A binder for this site on the UPF0178 protein CMN78_05270, from Spirochaetota, had to cover a chemically mixed surface. One target helix presented charged side chains close to aromatic and aliphatic ones, and the loop after it offered both nonpolar side chains and backbone groups able to form hydrogen bonds.

Target sequence: MKIWVDADSCPRKIREIISRAAKKRQVSTVFVADRILPLPSSPHIVQIQVEKGEGSTDRYIAAHIQSGDLAITRDVPLAYELAHLGGIVLDDSGNVFTKDNVGERLSARNFMRSLREGGVQPEVTKPLEVKDLVLFANSFDRELTRMQGGE

Starting minibinder, 70 residues: MTLAEKIARKMRRFLAEQREKFLERNGPGNVTEAEIREHLRFKQELVLQMFPEQGDPELAREIKEALDRQ

Backbone model:
């Protein structure tokens, strides 16, 4: 199994967590973005640069993901598509999307997005906190253990 | 109108849409009113949980109060 990272939307500290785990667990990990990113050198880490343009990263990941793979993205439509292709998807807050739960979570996230786009939601922006990184790291570790241990 | 009341209004519309989708997916004759209410309660709670996750648990409570006043 592989890890697919939508690196266009992935914070640097999240990428560091992913890279560290990929090396430690020796898991093939593919970072996909429309730019070259500074990533550590490892036989387990591959960077794929896609064309600039809306949806290029999404299309690449969707075209290559296999059932049982793990994907990291905050893009809710992509998460929906990948879950239905048999992937397990995490966002950068540690929420897990599977085929069984993604439709309900997508509906709720679309509502929250519509509030923001309509200017109704508060303008409070929280910086990425240590607790947010811990939530992601714990969910990520848990999913990797399940997928490797239950292969 | 308060922020919570604005959100509650949009949320009522969202829940009405979710009701229609639930009926379309399952067939109106295949679900009871109790099952519909439970599904919509679940959807409401999913959305309300996102406000504490964004650092604003008090807004979630205010929205729920506004929903209940209707």
């Amino acid at each position: 199994m592989k890890i697919w990272v939508d690196a266009d939307s992935c914070p640097r500290k999240i990428r560091e967590i992913i890279s560290r785990a990929a090396k430690k667990r020796q898991v093939s990990t593919v970072f996909v973005a429309d730019r070259i990113l500074p990533l550590p050198s490892s036989p387990h880490i591959v960077q794929i640069q896609v064309e600039k343009g809306e949806g290029s990263t999404d299309r690449y990941i969707a075209a290559h993901i296999q059932s049982g793979d793990l994907a990291i993205t905050r893009d809710v439509p992509l998460a929906y598509e990948l879950a239905h292709l048999g992937g397990i998807v995490l966002d950068d807050s540690g929420n897990v999307f599977t085929k069984d739960n993604v439709g309900e979570r997508l509906s709720a996230r679309n509502f929250m997005r519509s509030l923001r786009e309509g200017g109704v939601q508060p303008e409070v922006t929280k910086p990425l906190e240590v607790k947010d990184l811990v939530l992601f790291a714990n969910s990520f570790d848990r999913e990797l253990t399940r997928m490797q241990g239950g292969e | 109108m308060t922020l919570a009341e604005k959100i509650a209004r949009k949320m009522r519309r969202f829940l009405a849409e979710q009701r229609e989708k639930f009926l379309e997916r399952n067939g109106p004759g295949n679900v009871t009113e109790a099952e519909i209410r439970e599904h919509l309660r679940f959807k409401q709670e999913l959305v309300l949980q996102m406000f504490p996750e964004q650092g604003d648990p008090e807004l979630a409570r205010e929205i729920k109060e506004a929903l209940d006043r209707q």

Every structure, gain, loss and neutral result described here was a computational estimate, and none was measured.

At the start, the binder's first helix laid Leu3, Ile7, Lys10, Met11 and Phe14 across a patch formed mainly by target Phe111, Leu115 and Val120. Its second helix followed the target helix from Glu104 to Leu115, and its third touched target Pro122. Each round was compared with the incumbent, the best design up to that point.

In round 1, swapping in p.Phe51Leu left a predicted weaker binder. Phe51, on the binder's second helix, had rested against target Met112 and Leu115. The variant could not be placed reliably, so its contacts were unknown, but leucine may have been too small to replace the ring on that nonpolar patch. The starting design remained the incumbent.

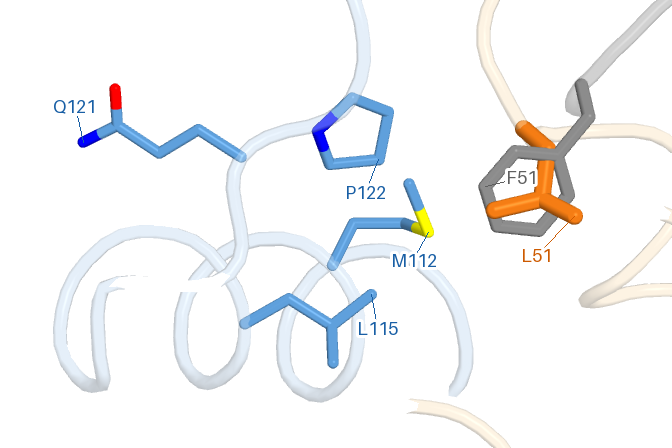
The p.Phe51Leu mutation, with the old side chain in gray, the new one in orange, and target Met112, Leu115, Gln121 and Pro122 in blue. Throughout, dashed lines are the polar contacts of just the one model drawn; the text counts only contacts that most of the models share.

Round 2 combined p.Lys10Tyr + p.Phe42Arg + p.Asp56His, and the computed binding outlook was positive. Binder Tyr10 covered target Phe111, Leu115 and Val120, as lysine had. On the second helix, Arg42 formed a salt bridge with target Glu104, a more natural partner for an acid than the former phenyl ring. In a binder loop, Asp56 had only grazed target Pro122, whereas His56 lay against it and hydrogen-bonded to the backbone of target Glu123.

Elsewhere, binder Lys6 reached target Val120 and binder Glu53 paired with target Arg105, while binder Lys43 lost its polar links to target Glu104 and Ser107. No single mutation could be credited, and all three were carried forward.

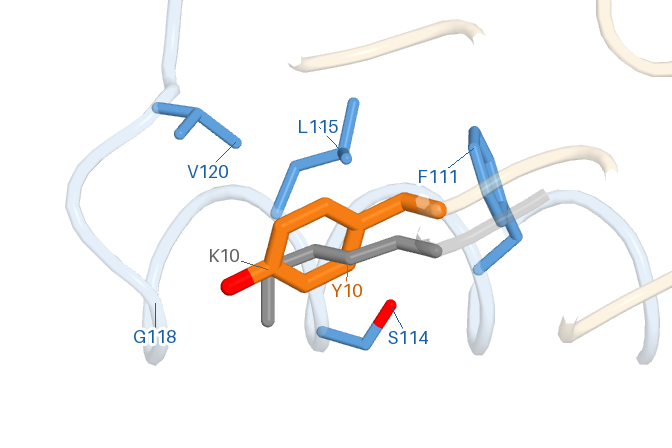
The p.Lys10Tyr mutation beside target Phe111, Ser114, Leu115, Gly118 and Val120.

In round 3, the p.Phe14Tyr variant was predicted to bind about as tightly as the incumbent. Either ring on the first helix sat against target Ser107 and Phe111, and the added hydroxyl found no new partner. The binder kept Phe14.

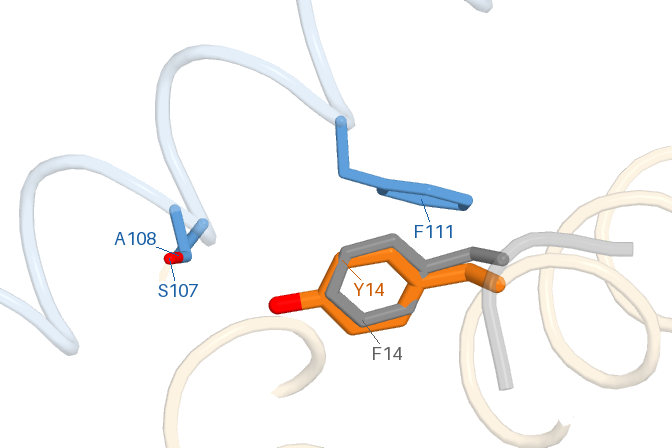
The p.Phe14Tyr mutation with target Ser107, Ala108 and Phe111.

With p.Lys6Thr in round 4, modelled binding stayed put. Threonine preserved this first-helix position's contact with target Val120, suggesting that lysine's length and charge were dispensable. Binder Phe51 lost contact with target Leu115 at no evident cost, and the mutation was not retained.

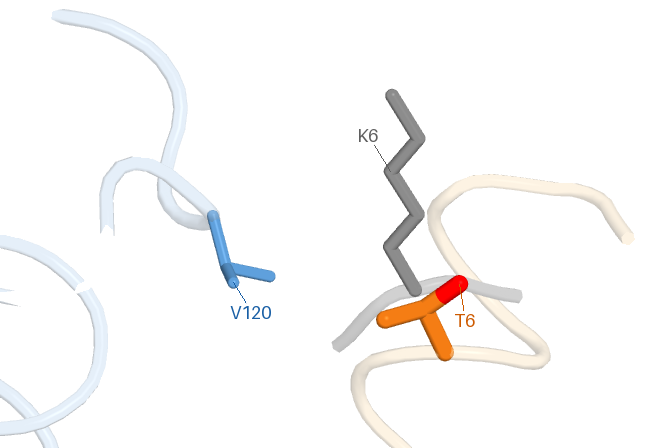
The p.Lys6Thr mutation next to target Val120.

For p.Leu3His in round 5, predicted binding was steady. Leu3, near the start of the binder's first helix, had touched target Val120 and Pro122. Histidine kept both contacts and added a hydrogen bond to the Val120 backbone, which perhaps only repaid the cost of taking a polar ring out of water. Leucine stayed.

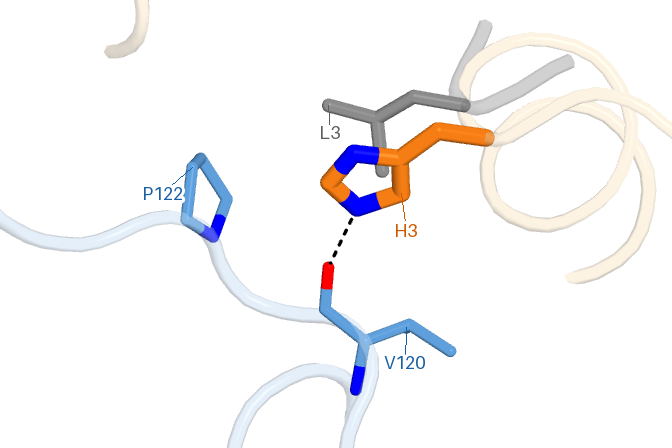
The p.Leu3His mutation with target Val120 and Pro122.

According to the model, p.Tyr10Lys in round 6 likely enhanced binding. The restored lysine met the same target residues as tyrosine: Phe111, Leu115 and Val120. Lysine can lay its methylene chain over such a surface while keeping its charge in water, but the contacts did not explain the gain. Indeed, binder Arg42 lost its salt bridge to target Glu104, and binder Glu53 approached the like-charged target Asp91. This variant became the incumbent, and its advantage over the start rested on Arg42, His56 or both.

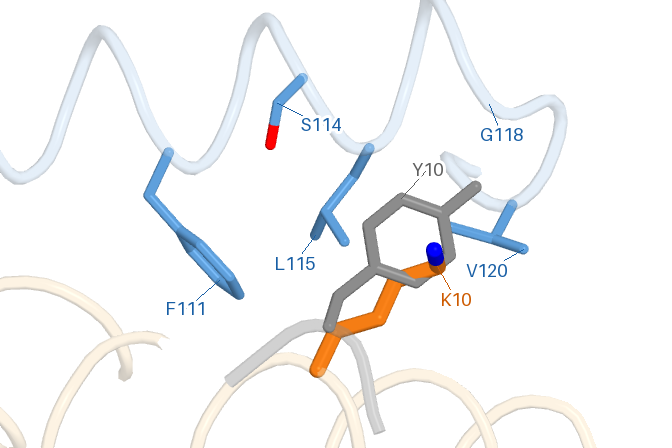
The p.Tyr10Lys mutation beside target Phe111, Ser114, Leu115, Gly118 and Val120.

Introducing p.Ile7Val in round 7 gave a binder predicted to be about equally good. The shorter side chain still reached target Leu115 from the first helix. Among the accompanying shifts, binder Leu3 gained contact with target Pro122 and binder Phe51 lost target Leu115. The incumbent kept Ile7.

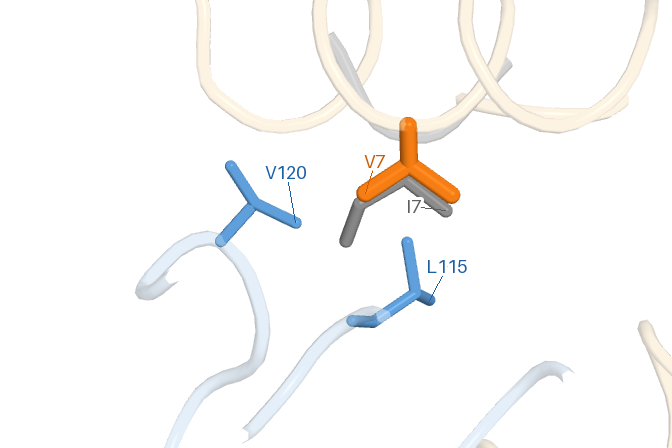
The p.Ile7Val mutation with target Leu115 and Val120.

Round 8 tried p.His39Phe, for which the predicted outlook was neutral. Both rings merely brushed target Glu104 from the second helix, so the position was probably too peripheral for their polarity to matter. Binder Lys43 gained a hydrogen bond to the Glu104 backbone, but the incumbent stood.

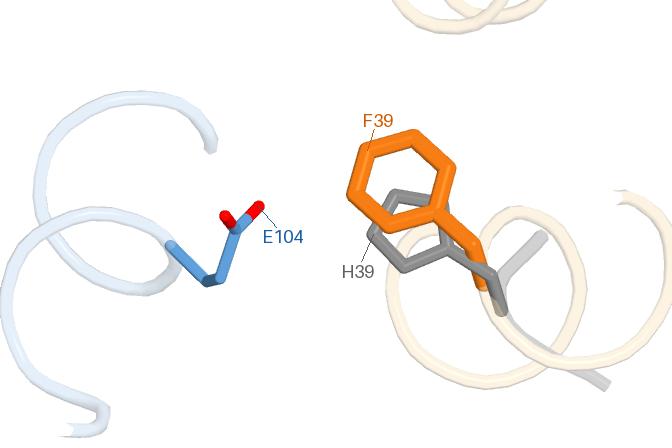
The p.His39Phe mutation near target Glu104.

In round 9, the complex with the p.Phe51Thr variant was computed to be less tight than the incumbent's. Where phenylalanine had covered target Met112 and Leu115, threonine scarcely reached target Met112 and Gln121. Binder Glu53 also lost its links to target Asn95 and Arg105, although binder Arg42 regained its salt bridge. Together with the leucine result, this suggested that position 51 needed a large nonpolar surface. Phe51 was kept.

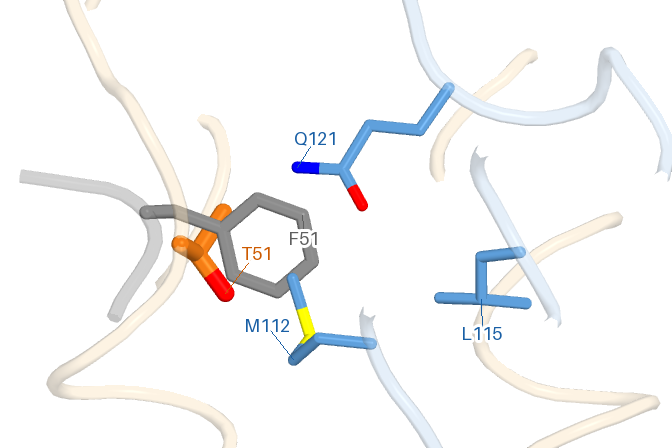
The p.Phe51Thr mutation with target Met112, Leu115 and Gln121.

With p.Leu3Phe in round 10, expected binding went down. Leucine had touched only target Val120 in this incumbent, while phenylalanine extended to target Gln121 and Pro122 as well. However, binder Gln54 lost its contact with target Val124. Since histidine had been tolerated, the somewhat larger, wholly nonpolar ring may have disturbed the fit along the target loop. The mutation was dropped.

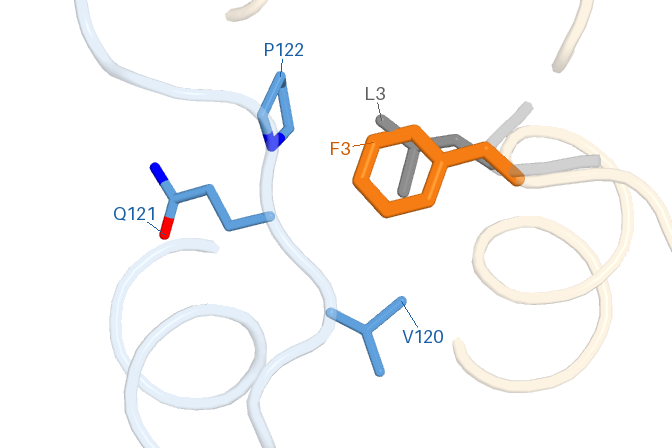
The p.Leu3Phe mutation with target Val120, Gln121 and Pro122.

For p.Gln54Trp in round 11, predicted binding was much lower. Gln54, at the end of the binder's second helix, had hydrogen-bonded to target Gln121 and leaned on target Val124. Tryptophan spread over target Met112, Gln121, Pro122 and Val124, with a main-chain hydrogen bond to target Thr125. The hydrogen bond to Gln121 disappeared, as did that between binder Glu53 and target Asn95. Broader coverage apparently could not replace a well-placed amide, and Gln54 stayed.

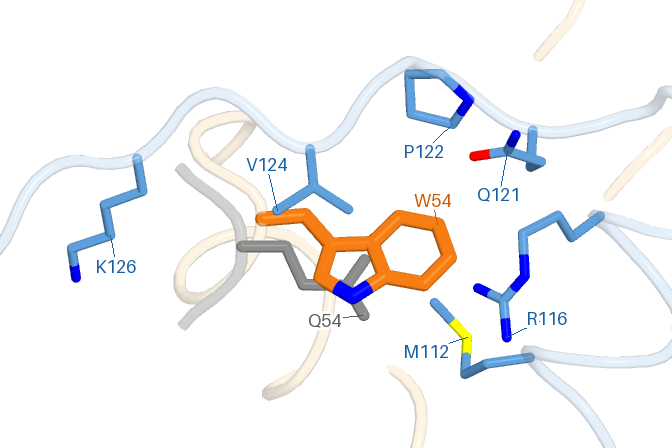
The p.Gln54Trp mutation among target Met112, Arg116, Gln121, Pro122, Val124 and Lys126.

By the model's estimate, p.Lys43His in round 12 likely had little effect on binding. On the second helix, lysine had made a salt bridge to target Glu104 and a hydrogen bond to target Ser107, whereas histidine simply rested against Glu104. Those polar links therefore seemed to bring little net benefit. The incumbent was unchanged.

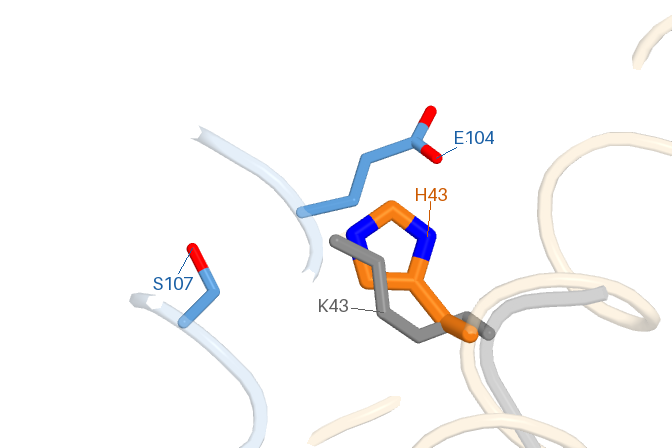
The p.Lys43His mutation with target Glu104 and Ser107.

In round 13, swapping in p.Leu46Ala produced a predicted stronger binder. Alanine kept this second-helix position in contact with target Glu104. Binder Arg42 now lay against Glu104, formed a salt bridge with it and hydrogen-bonded to the backbone of target Asp100. Removing nonpolar bulk beside the acid plausibly let this part of the helix settle more favorably. Ala46 entered the incumbent.

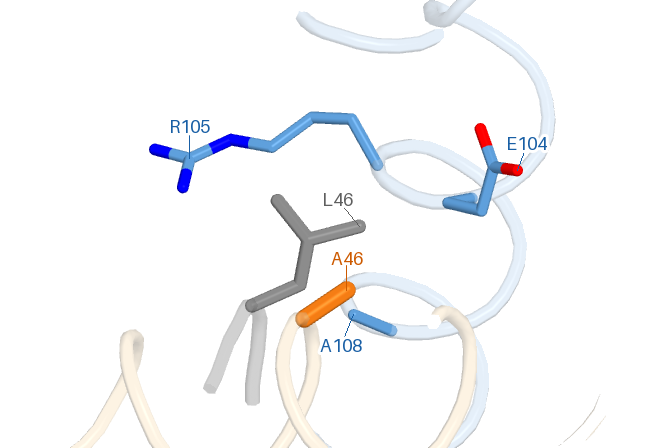
The p.Leu46Ala mutation with target Glu104, Arg105 and Ala108.

Round 14 brought p.Ala46Gln, and the computed outlook was strongly negative. Glutamine still touched target Glu104, but binder Arg42 lost its hydrogen bond to the backbone of target Asp100. With both polar glutamine and nonpolar leucine behind alanine, size looked more important than polarity. Ala46 remained.

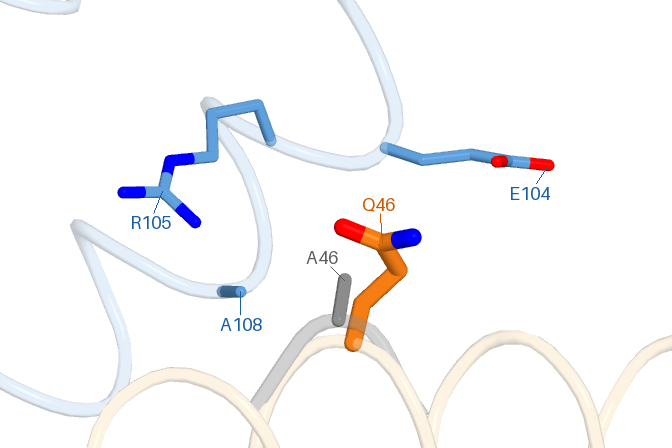
The p.Ala46Gln mutation with target Glu104, Arg105 and Ala108.

In round 15, the p.Lys43Glu variant was predicted to bind more tightly than the incumbent. Lysine had contacted target Glu104 and Ser107, hydrogen-bonding to the latter. Glutamate kept only the Glu104 contact and placed two negative charges close together, which would ordinarily be unfavorable. The contacts did not account for the improvement. Glu43 was carried forward.

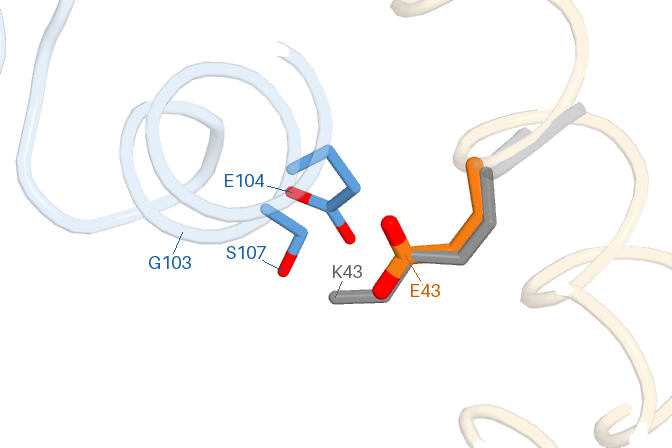
The p.Lys43Glu mutation with target Gly103, Glu104 and Ser107.

With p.Glu43Ser in round 16, modelled binding held level. Serine removed the like-charge pairing but hardly reached target Glu104, which binder His39 now contacted more fully. An acid at position 43 thus appeared unnecessary, though the incumbent retained it.

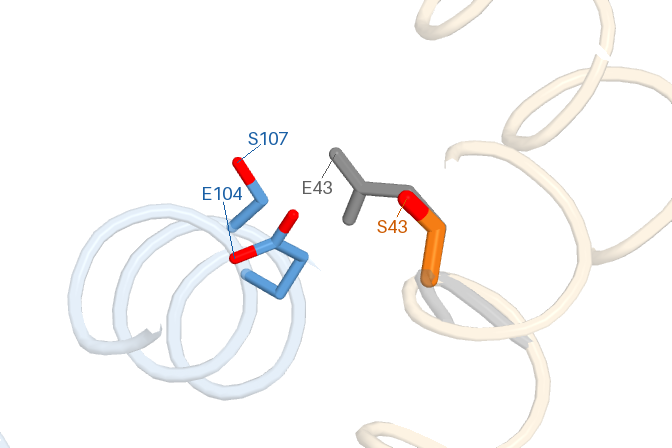
The p.Glu43Ser mutation with target Glu104 and Ser107.

For p.Glu43His in round 17, predicted binding was again steady. Histidine lay against target Glu104 without glutamate's repulsion, and Glu43 stayed. Removing lysine might have been the benefit shared by all three replacements, but histidine had only matched lysine while the binder still carried Leu46. Any such benefit would have depended on the surrounding sequence.

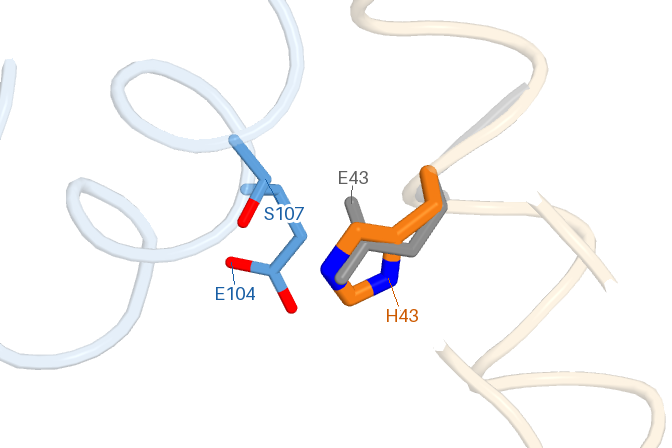
The p.Glu43His mutation with target Glu104 and Ser107.

Round 18 combined p.Val47Trp + p.Glu53Asp + p.His56Thr, which, according to the model, likely diminished binding greatly. In the incumbent, second-helix Val47 had nestled against target Ala108 and Phe111, Glu53 had bonded to target Asn95 and Arg105, and His56 had engaged target Pro122 and Glu123. The variant's bound arrangement was too uncertain to read. Tryptophan could have crowded the helices, and the two shorter residues could have fallen short of their partners, but the effects were inseparable. None was kept.

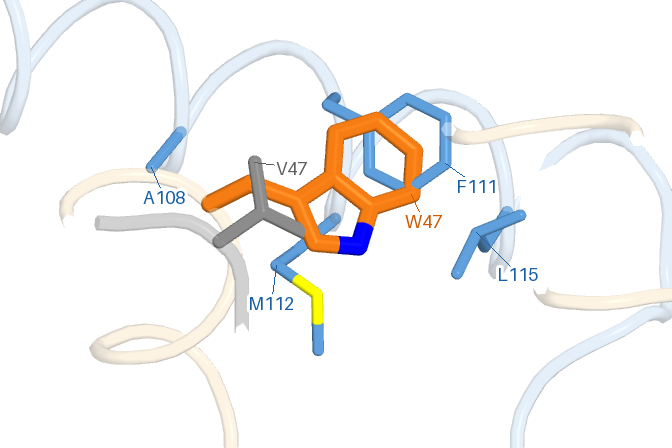
The p.Val47Trp mutation, laid onto the earlier design's pose, with target Ala108, Phe111, Met112 and Leu115.

In round 19, introducing p.Ala46His left a binder predicted to be far weaker. Histidine maintained the contact with target Glu104, and binder His39 gained one, but binder Glu53 lost its hydrogen bond to target Asn95 and its salt bridge to target Arg105. Bulk at position 46 again seemed to disturb contacts elsewhere along the helix. Ala46 was retained.

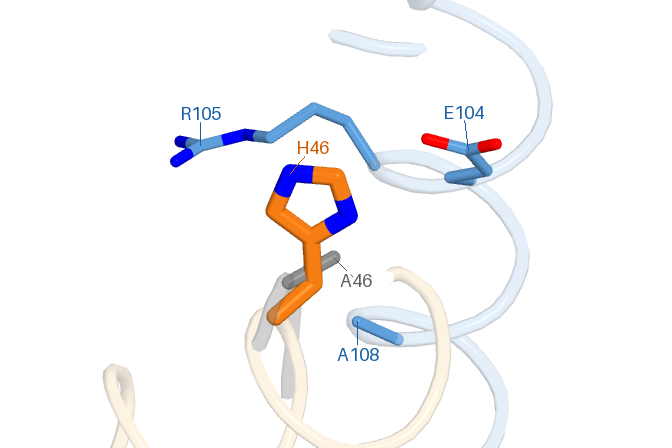
The p.Ala46His mutation with target Glu104, Arg105 and Ala108.

The best design of the series was the round 15 variant, carrying p.Phe42Arg + p.Lys43Glu + p.Leu46Ala + p.Asp56His relative to the start. It was predicted to bind far better than the starting design, and its interface was modelled with confidence.

Final sequence: MTLAEKIARKMRRFLAEQREKFLERNGPGNVTEAEIREHLRREQEAVLQMFPEQGHPELAREIKEALDRQ

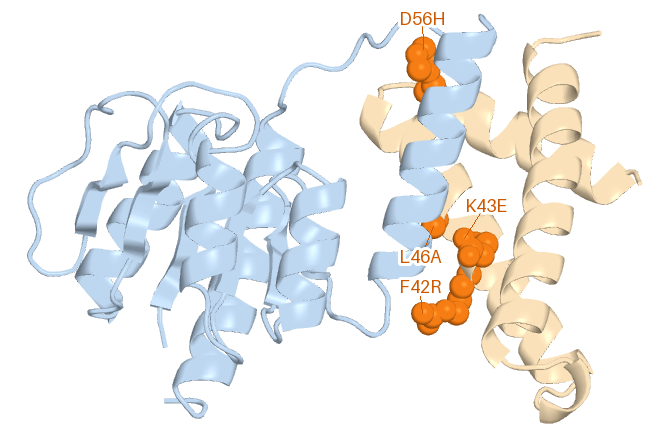
The whole final complex, with the target in pale blue, the binder in pale orange and the side chains that differ from the start as orange spheres.

Overall, the predictions favored a nonpolar center with polar contacts on either side. Binder Ile7, Lys10, Met11, Phe14, Val47, Met50 and Phe51 covered target Phe111, Met112 and Leu115. Within that group, phenylalanine was preferred to smaller residues at 51 and lysine to tyrosine at 10, while conservative changes at 7 and 14 were tolerated. Met11 and Met50 were never varied.

Beside target Glu104, the clearest preference was for a small residue, alanine, at binder position 46. Position 43 accepted glutamate, serine or histidine about equally. Binder Arg42 reached target Asp100 and Glu104, and binder His56 met target Pro122 and Glu123, although these two mutations were supported only as a pair. The models also favored keeping binder Gln54 for its hydrogen bond to target Gln121 and, less directly, binder Glu53 for its links to target Asn95 and Arg105.

The predictions argued against bulk at binder position 46, a smaller side chain at 51, tryptophan at 54, phenylalanine at 3, and the combination of Trp47, Asp53 and Thr56. At positions 3 and 54, the large aromatic side chains touched more of the target and still lowered predicted binding.